# Designing a minibinder for a tail assembly chaperone

How does a small protein grip a surface that mixes acidic side chains with greasy ones? Charged groups give up contact with water reluctantly, while nonpolar groups need a close fit. This site, on a tail assembly chaperone from unclassified Mccleskeyvirinae, poses both problems.

Target: MRFKLTEKKLNKDTMEVETVDTDWKFNRTILVEKEYRDATGEDLSEQIGFIWQTLVDSENEKDTDLAAEANELMGALKWHENIVELLSWMYYETDGAKIVQNEKTRAKFVDKFEDQEEVTLGEILRAMFRKQRG

Starting binder, 92 residues: SKKLLRDFKKFLRKLLKFLKKAAKEYKKSPQYRRIKLLIRFAEQFLKHPDMVDKKKAVKRLFKVAKKVKEALGVDDDDFEKAKKFKEKVMNN

Predicted structure:
């Protein structure tokens, strides 16, 4: 699946930080799932599912007080850290260039996005969750 | 740390004991839905503790569980043990 991500880069001609869109491809393959399990002892699809099942359960609560409590409990998840970590295993192409999926490229992804608020990262993870059903 | 993880799991297990007893005894209480919500989150956090901010989870779970205990008007040994492990997690 292809996604557009926003990056901030310094324009050396203007000395201003610019917003630049980059094209990233993500996929949750059998090989990636095996590599994740071998490295972590966890099931990648189960960890993705845990994040989004928790969110879905919170959003379905109709009682106002219970919905507020569910939302507060959901906030104890390390949302951004978990999303960035899981996605680092699944990207395989940036701006048309294929990457070698290893510890170095995963660390680069984490470094790039760990301090950036990026709404699109959550949408990518949700797409990876929905893909496991289809 | 291993001590933080151990105390976090002990907190969750003791809290679940209290909540599951309360769920059996108070099915008709207004608190029943809150009890079920707490059980669901506590079980999810116990299954994936690496994905959870353990201090936030303990603080937030116990806050809601205390509302349940006070609304039901009960004294429970497992709740008090959970409180002790909450303090151990918060002091780590």
């Amino acid at each position: 699946m292809r996604f557009k991500l926003t990056e901030k880069k310094l324009n050396k001609d203007t000395m201003e930080v610019e917003t630049v869109d980059t094209d990233w491809k993500f996929n949750r393959t059998i090989l990636v799932e095996k590599e994740y399990r071998d490295a972590t002892g966890e099931d990648l699809s189960e960890q993705i599912g845990f994040i989004w099942q928790t969110l879905v359960d919170s959003e379905n609560e109709k009682d106002t007080d219970l919905a507020a409590e569910a939302n507060e409990l959901m906030g104890a998840l390390k949302w951004h850290e978990n999303i960035v970590e899981l996605l680092s295993w699944m990207y395989y192409e940036t701006d048309g260039a294929k990457i070698v999926q290893n510890e170095k490229t995963r660390a680069k992804f984490v470094d790039k996005f760990e301090d950036q608020e990026e709404v699109t990262l959550g949408e990518i993870l949700r797409a990876m969750f929905r893909k496991q059903r289809g | 740390s291993k001590k933080l993880l151990r105390d976090f799991k002990k907190f969750l297990r003791k809290l679940l004991k209290f909540l599951k007893k309360a769920a059996k005894e108070y099915k008709k209480s207004p608190q029943y839905r809150r009890i079920k919500l707490l059980i669901r989150f506590a079980e999810q956090f116990l299954k994936h503790p690496d994905m959870v901010d353990k201090k936030k989870a303990v603080k937030r779970l116990f806050k809601v569980a205390k509302k349940v205990k006070e609304a039901l008007g009960v004294d429970d040994d497992d709740f008090e043990k959970a409180k002790k492990f909450k303090e151990k997690v918060m002091n780590n």

All structures and binding effects here are computed, and none is measured. Every mutation is in the binder, and each variant is built on and compared with the running best, initially the starting binder.

## Lysine in place of Arg33, isoleucine in place of Arg40

Should I prioritize this pair when choosing binders to make?

Prediction: No, deprioritize it; binding falls.

On the binder's second helix, Lys33 still touches target Leu66 but loses arginine's salt bridge to target Glu61. Ile40 gives up the bridge to target Asp57 and finds no steady partner. Lost charge pairing probably explains the decline, though neither mutation is tested alone.

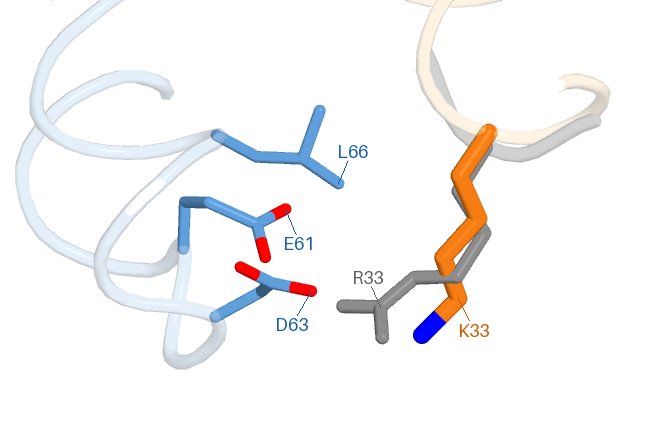
Lysine in place of Arg33 near target Glu61 and Leu66, with the old side chain gray, the new one orange and target residues blue. In every panel, a dashed line is a polar contact in that particular model; the text counts only contacts that most of the models share.

## Proline in place of Met51

Will the target be bound less tightly after this mutation?

Prediction: Yes, less tightly.

From a binder loop, methionine reaches target Gln47, Phe50, Ile51 and Asn82. Proline keeps the backbone hydrogen bonds to target Lys78 and Asn82, but lies only against Leu77 and Asn82. Its ring seems too short to fill the space.

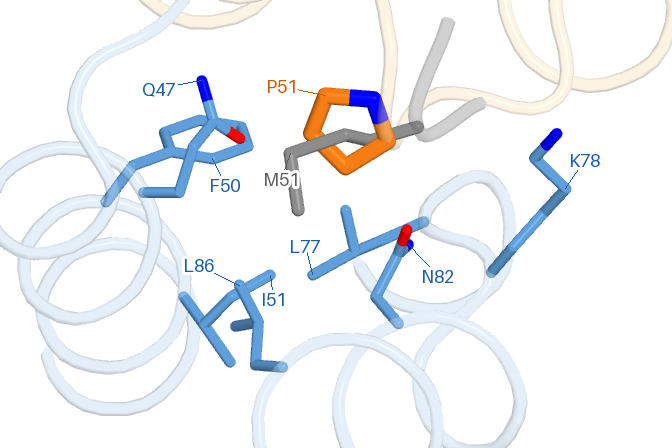
Proline in place of Met51, with target Gln47, Phe50, Ile51, Leu77 and Asn82.

## Arginine in place of both Gln44 and Val64

Could you tell me whether these mutations improve affinity?

Prediction: No, affinity is steady.

Arg44, on the second helix, keeps contact with target Phe50 and adds a salt bridge to Asp57. Arg64, on the third, bridges to target Glu69 and Glu72, while binder Lys67 loses its bridge to Glu69. The new pairings may partly just replace an old one. Neither mutation is kept.

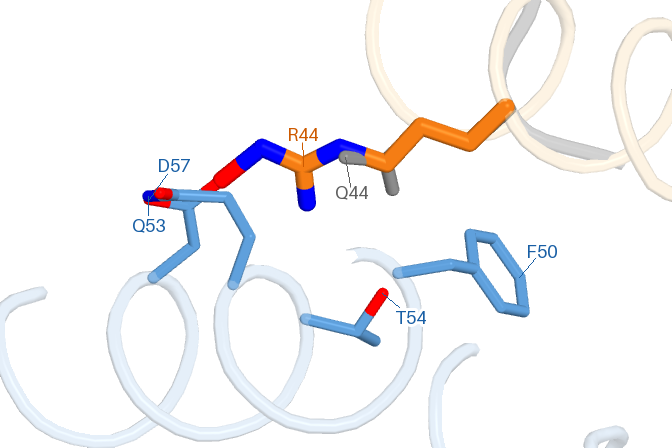
Arginine in place of Gln44, with target Phe50, Thr54 and Asp57.

## Isoleucine in place of Lys67

What's the likely effect of this mutation?

Prediction: Likely no real change in binding.

The third helix loses a salt bridge to target Glu69, and isoleucine makes no lasting contact. The bridge appears dispensable, perhaps because binder Arg34 also pairs with that glutamate. The running best keeps lysine.

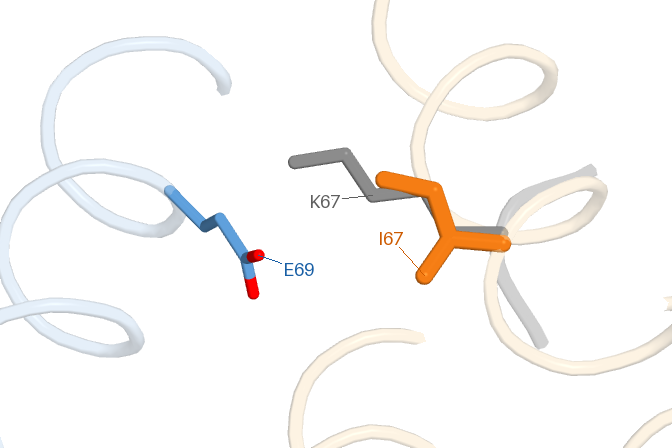
Isoleucine in place of Lys67, beside target Glu69.

## Tyrosine in place of His48, arginine in place of Met51

If we introduce these mutations, should we expect the binder to improve?

Prediction: Yes, improvement is expected.

Histidine rests against target Phe50. Tyrosine instead meets target Glu42, Glu46 and Gln47, hydrogen-bonding to Glu46 and the Asp43 backbone. Arg51 retains methionine's backbone bonds and adds hydrogen bonds to target Tyr36, Gln47 and Asn82, plus salt bridges to Glu42 and Glu85.

A long, positive side chain seems well matched to these polar surroundings, although this variant cannot divide the credit. Both mutations enter the running best.

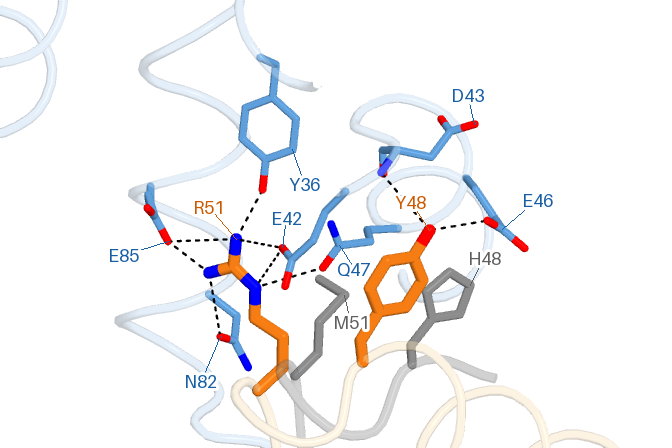
Tyrosine in place of His48 and arginine in place of Met51, with target Tyr36, Glu42, Glu46, Gln47, Asn82 and Glu85.

## Phenylalanine in place of Arg51

Is binding lower or higher after this mutation?

Prediction: Lower.

Phenylalanine recovers methionine's contacts with target Gln47, Phe50 and Ile51 and keeps the backbone bonds. It cannot supply arginine's side-chain hydrogen bonds or salt bridges, which suggests that bulk alone is not enough here.

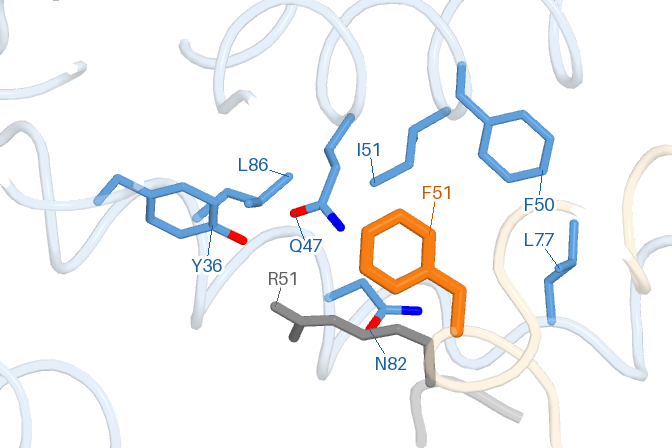
Phenylalanine in place of Arg51, with target Tyr36, Gln47, Phe50, Ile51 and Asn82.

## Methionine in place of Gln44

Does this variant deserve priority?

Prediction: No particular reason; binding is unchanged.

Methionine touches target Thr54 as well as Phe50, while binder Leu37 slips away from target Glu69 and Leu73. Extra nonpolar contact at position 44 seems to offer no net benefit, and glutamine stays.

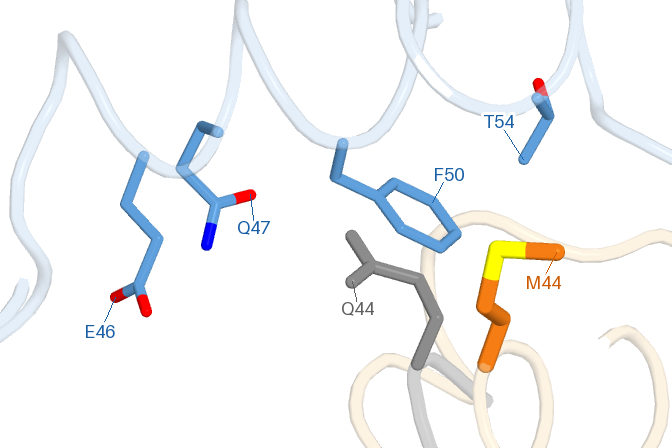
Methionine in place of Gln44, with target Phe50 and Thr54.

## Leucine in place of Tyr48

Will this mutation loosen the hold on the target?

Prediction: No, the hold is about equally tight.

Leucine gives up the hydrogen bonds to target Glu46 and the Asp43 backbone, settling against Gln47 and Phe50. Tyrosine remains in the running best, but this tolerance suggests that Arg51 supplies more of the earlier gain.

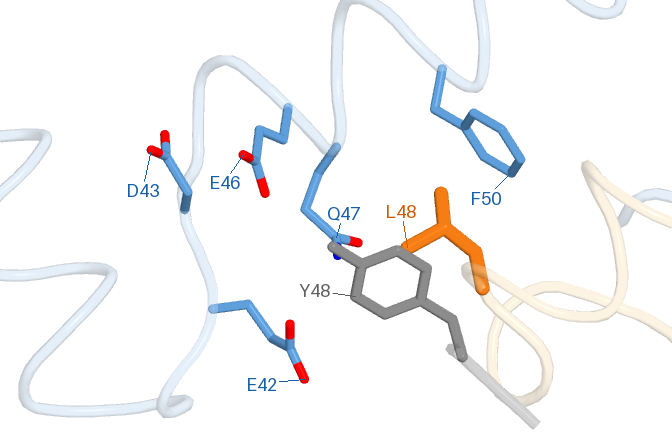
Leucine in place of Tyr48, with target Asp43, Glu46, Gln47 and Phe50.

## Leucine in place of Val52

Can you tell me whether this mutation improves affinity?

Prediction: No, affinity holds steady.

This loop valine only grazes target Ala76, Leu77 and Lys78. The longer leucine makes firmer contact with Leu77, but binder Leu37 loses touch with target Glu69 and Leu73. The changes may cancel, and valine stays.

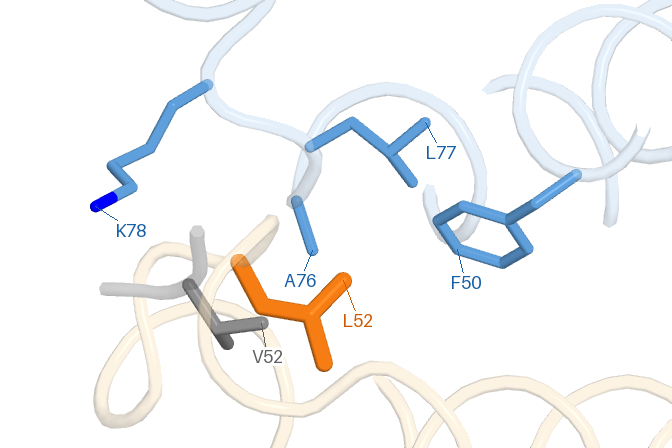
Leucine in place of Val52, with target Ala76, Leu77 and Lys78.

## Proline in place of Arg34

What is this mutation likely to do?

Prediction: Likely a large loss in binding.

The salt bridge to target Glu69 disappears, and proline sits against Leu66 and Ala67. Binder neighbors Arg33 and Leu37 also lose contacts. Proline lacks the backbone hydrogen that helices use for bonding, so distortion of the second helix may compound the lost charge.

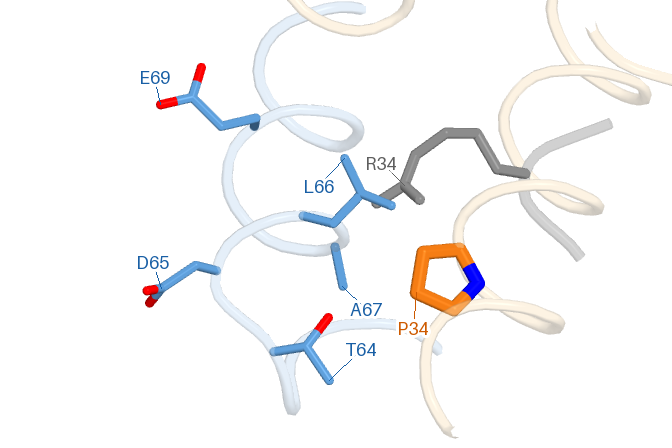
Proline in place of Arg34, with target Leu66, Ala67 and Glu69.

## Proline in place of Arg51

Should we expect a better binder with this mutation?

Prediction: No, expect a decline.

Proline keeps the backbone bond to target Lys78 and still touches Asn82, but arginine's polar network is gone. Position 51 again appears to need more than a backbone anchor.

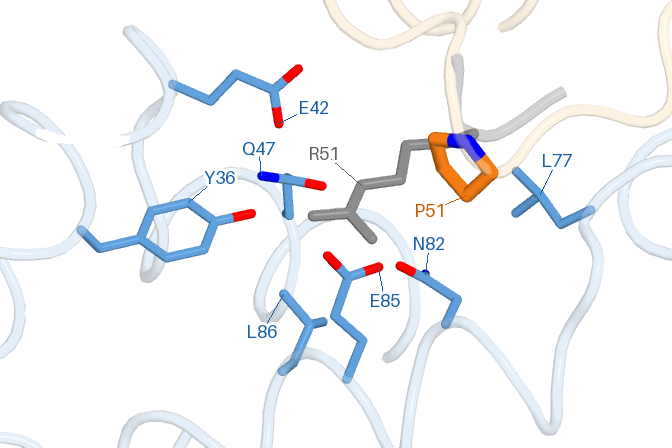
Proline in place of Arg51, with target Tyr36, Glu42, Gln47, Asn82 and Glu85.

## Lysine in place of Gln44

Does this variant bind more weakly or more strongly?

Prediction: More strongly.

Where glutamine touches only target Phe50, lysine stretches along Phe50 and Thr54 and forms a salt bridge with Asp57. Binder Arg40 now bridges to target Glu61. Lysine joins the running best.

Methionine's neutral result suggests that the charged tip matters. Arginine also reaches Asp57 without a gain, but in an earlier design and alongside another mutation, so charge may not be the whole explanation.

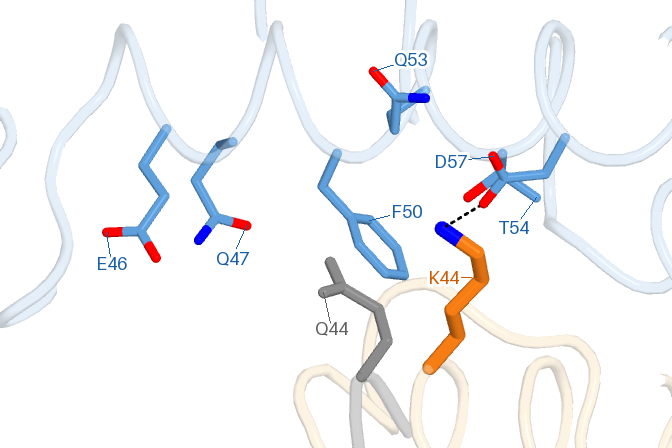
Lysine in place of Gln44, with target Phe50, Thr54 and Asp57.

## Glutamate in place of Arg40, alanine in place of Arg51

Should I put this pair high on the list to make?

Prediction: No, deprioritize it; binding falls sharply.

Glu40 loses the bridge to target Glu61 and brings negative charge close to Asp57, which binder Lys44 no longer engages. Ala51 retains only backbone bonds. Repulsion and the lost arginine network probably both contribute.

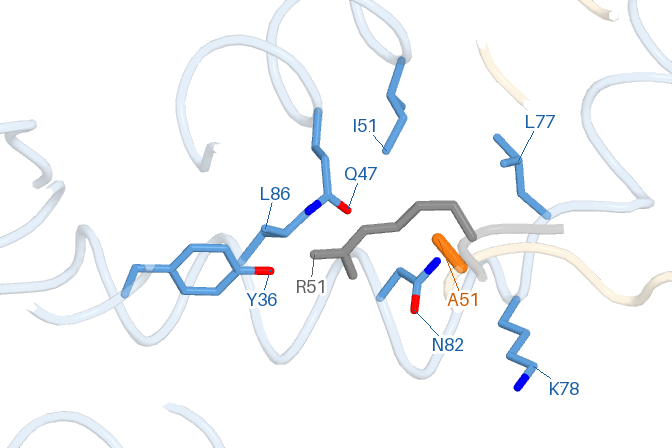
Alanine in place of Arg51, with target Tyr36, Gln47, Lys78 and Asn82.

## Isoleucine in place of Arg33, proline in place of Leu37

Will the target be held less tightly after these mutations?

Prediction: Yes, far less tightly.

Ile33 cannot pair with target Glu61 and only brushes Leu66. Pro37 touches both but abandons leucine's contacts with target Glu69 and Ala70. It may also disturb the second helix, though the two effects cannot be separated.

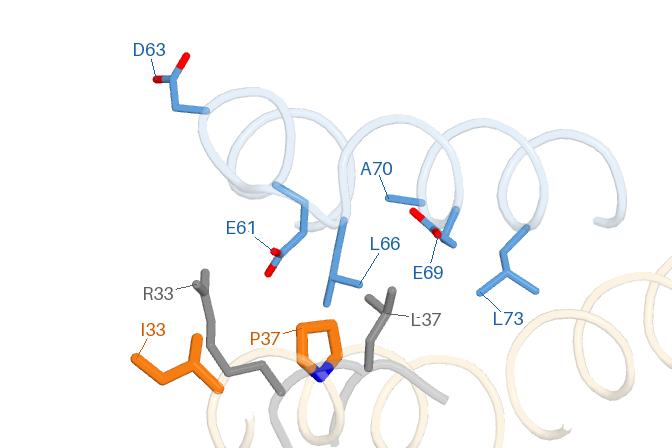
Isoleucine in place of Arg33 and proline in place of Leu37, with target Glu61, Leu66, Glu69 and Ala70.

## Valine in place of Phe45, glycine in place of Arg51

I'd like to know whether this pair improves affinity.

Prediction: No, affinity drops steeply.

Phe45 reaches from the second helix to target Ala76 and Leu77, whereas the shorter valine finds no stable contact. Gly51 keeps only the backbone bond to target Lys78. Removing nonpolar and polar contacts together plausibly accounts for the size of the loss.

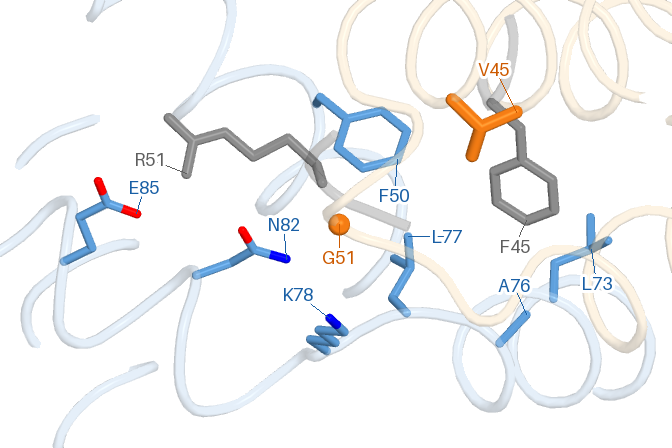
Valine in place of Phe45 and glycine in place of Arg51, with target Ala76, Leu77, Lys78, Asn82 and Glu85.

## Arginine in place of Phe41, leucine in place of Phe45

What's the likely effect of these mutations?

Prediction: Likely a large loss in binding.

Phe41, also on the second helix, nestles against target Ala70, Leu73 and Met74. Arginine only skims that area, and Leu45 loses target Ala76 and Leu77. This greasy patch probably suits aromatic rings better, although neither replacement is tested alone.

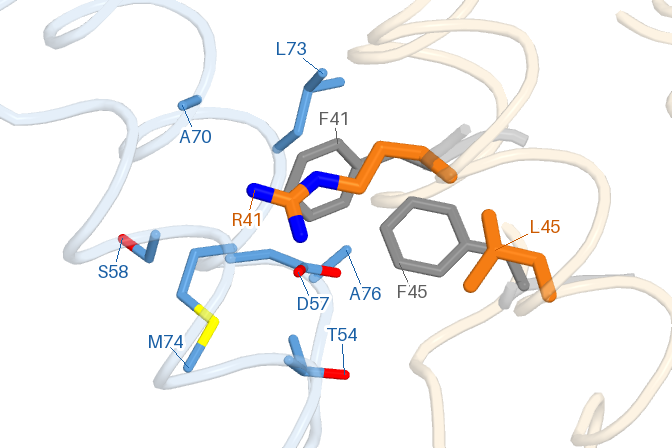
Arginine in place of Phe41 and leucine in place of Phe45, with target Ala70, Leu73, Met74 and Ala76.

## The best design

The overall best carries lysine in place of Gln44, tyrosine in place of His48 and arginine in place of Met51. It is predicted to bind better than the starting binder, with a confidently modelled interface.

Final binder: SKKLLRDFKKFLRKLLKFLKKAAKEYKKSPQYRRIKLLIRFAEKFLKYPDRVDKKKAVKRLFKVAKKVKEALGVDDDDFEKAKKFKEKVMNN

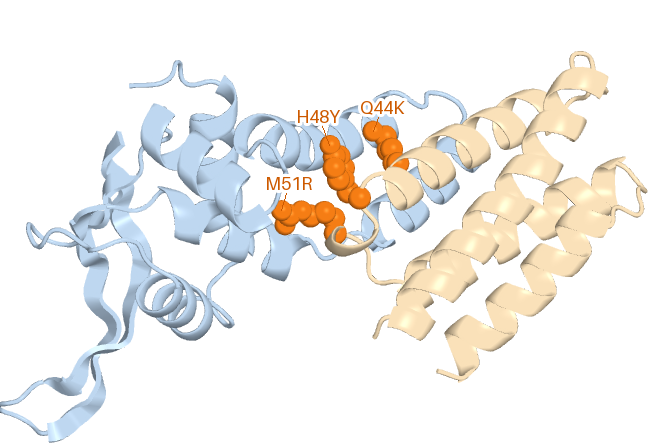
The final complex, with the target pale blue, the binder pale orange and the side chains that differ from the start as orange spheres.

## What this target wants

The predictions favor positive side chains facing the target's acids: arginine at binder position 51, reaching Glu85 and its polar neighbors, and lysine at 44, reaching Asp57. They also favor keeping binder Arg33, Arg34 and Arg40 opposite target Glu61 and Glu69.

Alongside these charges, they favor nonpolar binder residues Leu37, Phe41 and Phe45 against the target stretch from Ala70 to Leu77, though that evidence comes from paired mutations. Binder positions 48, 52 and 67 tolerate the nonpolar replacements tried, without predicted gain.

The changes to avoid are proline in the second helix, negative charge near target Asp57, loss of the two aromatic rings, and a short or purely nonpolar side chain at binder position 51.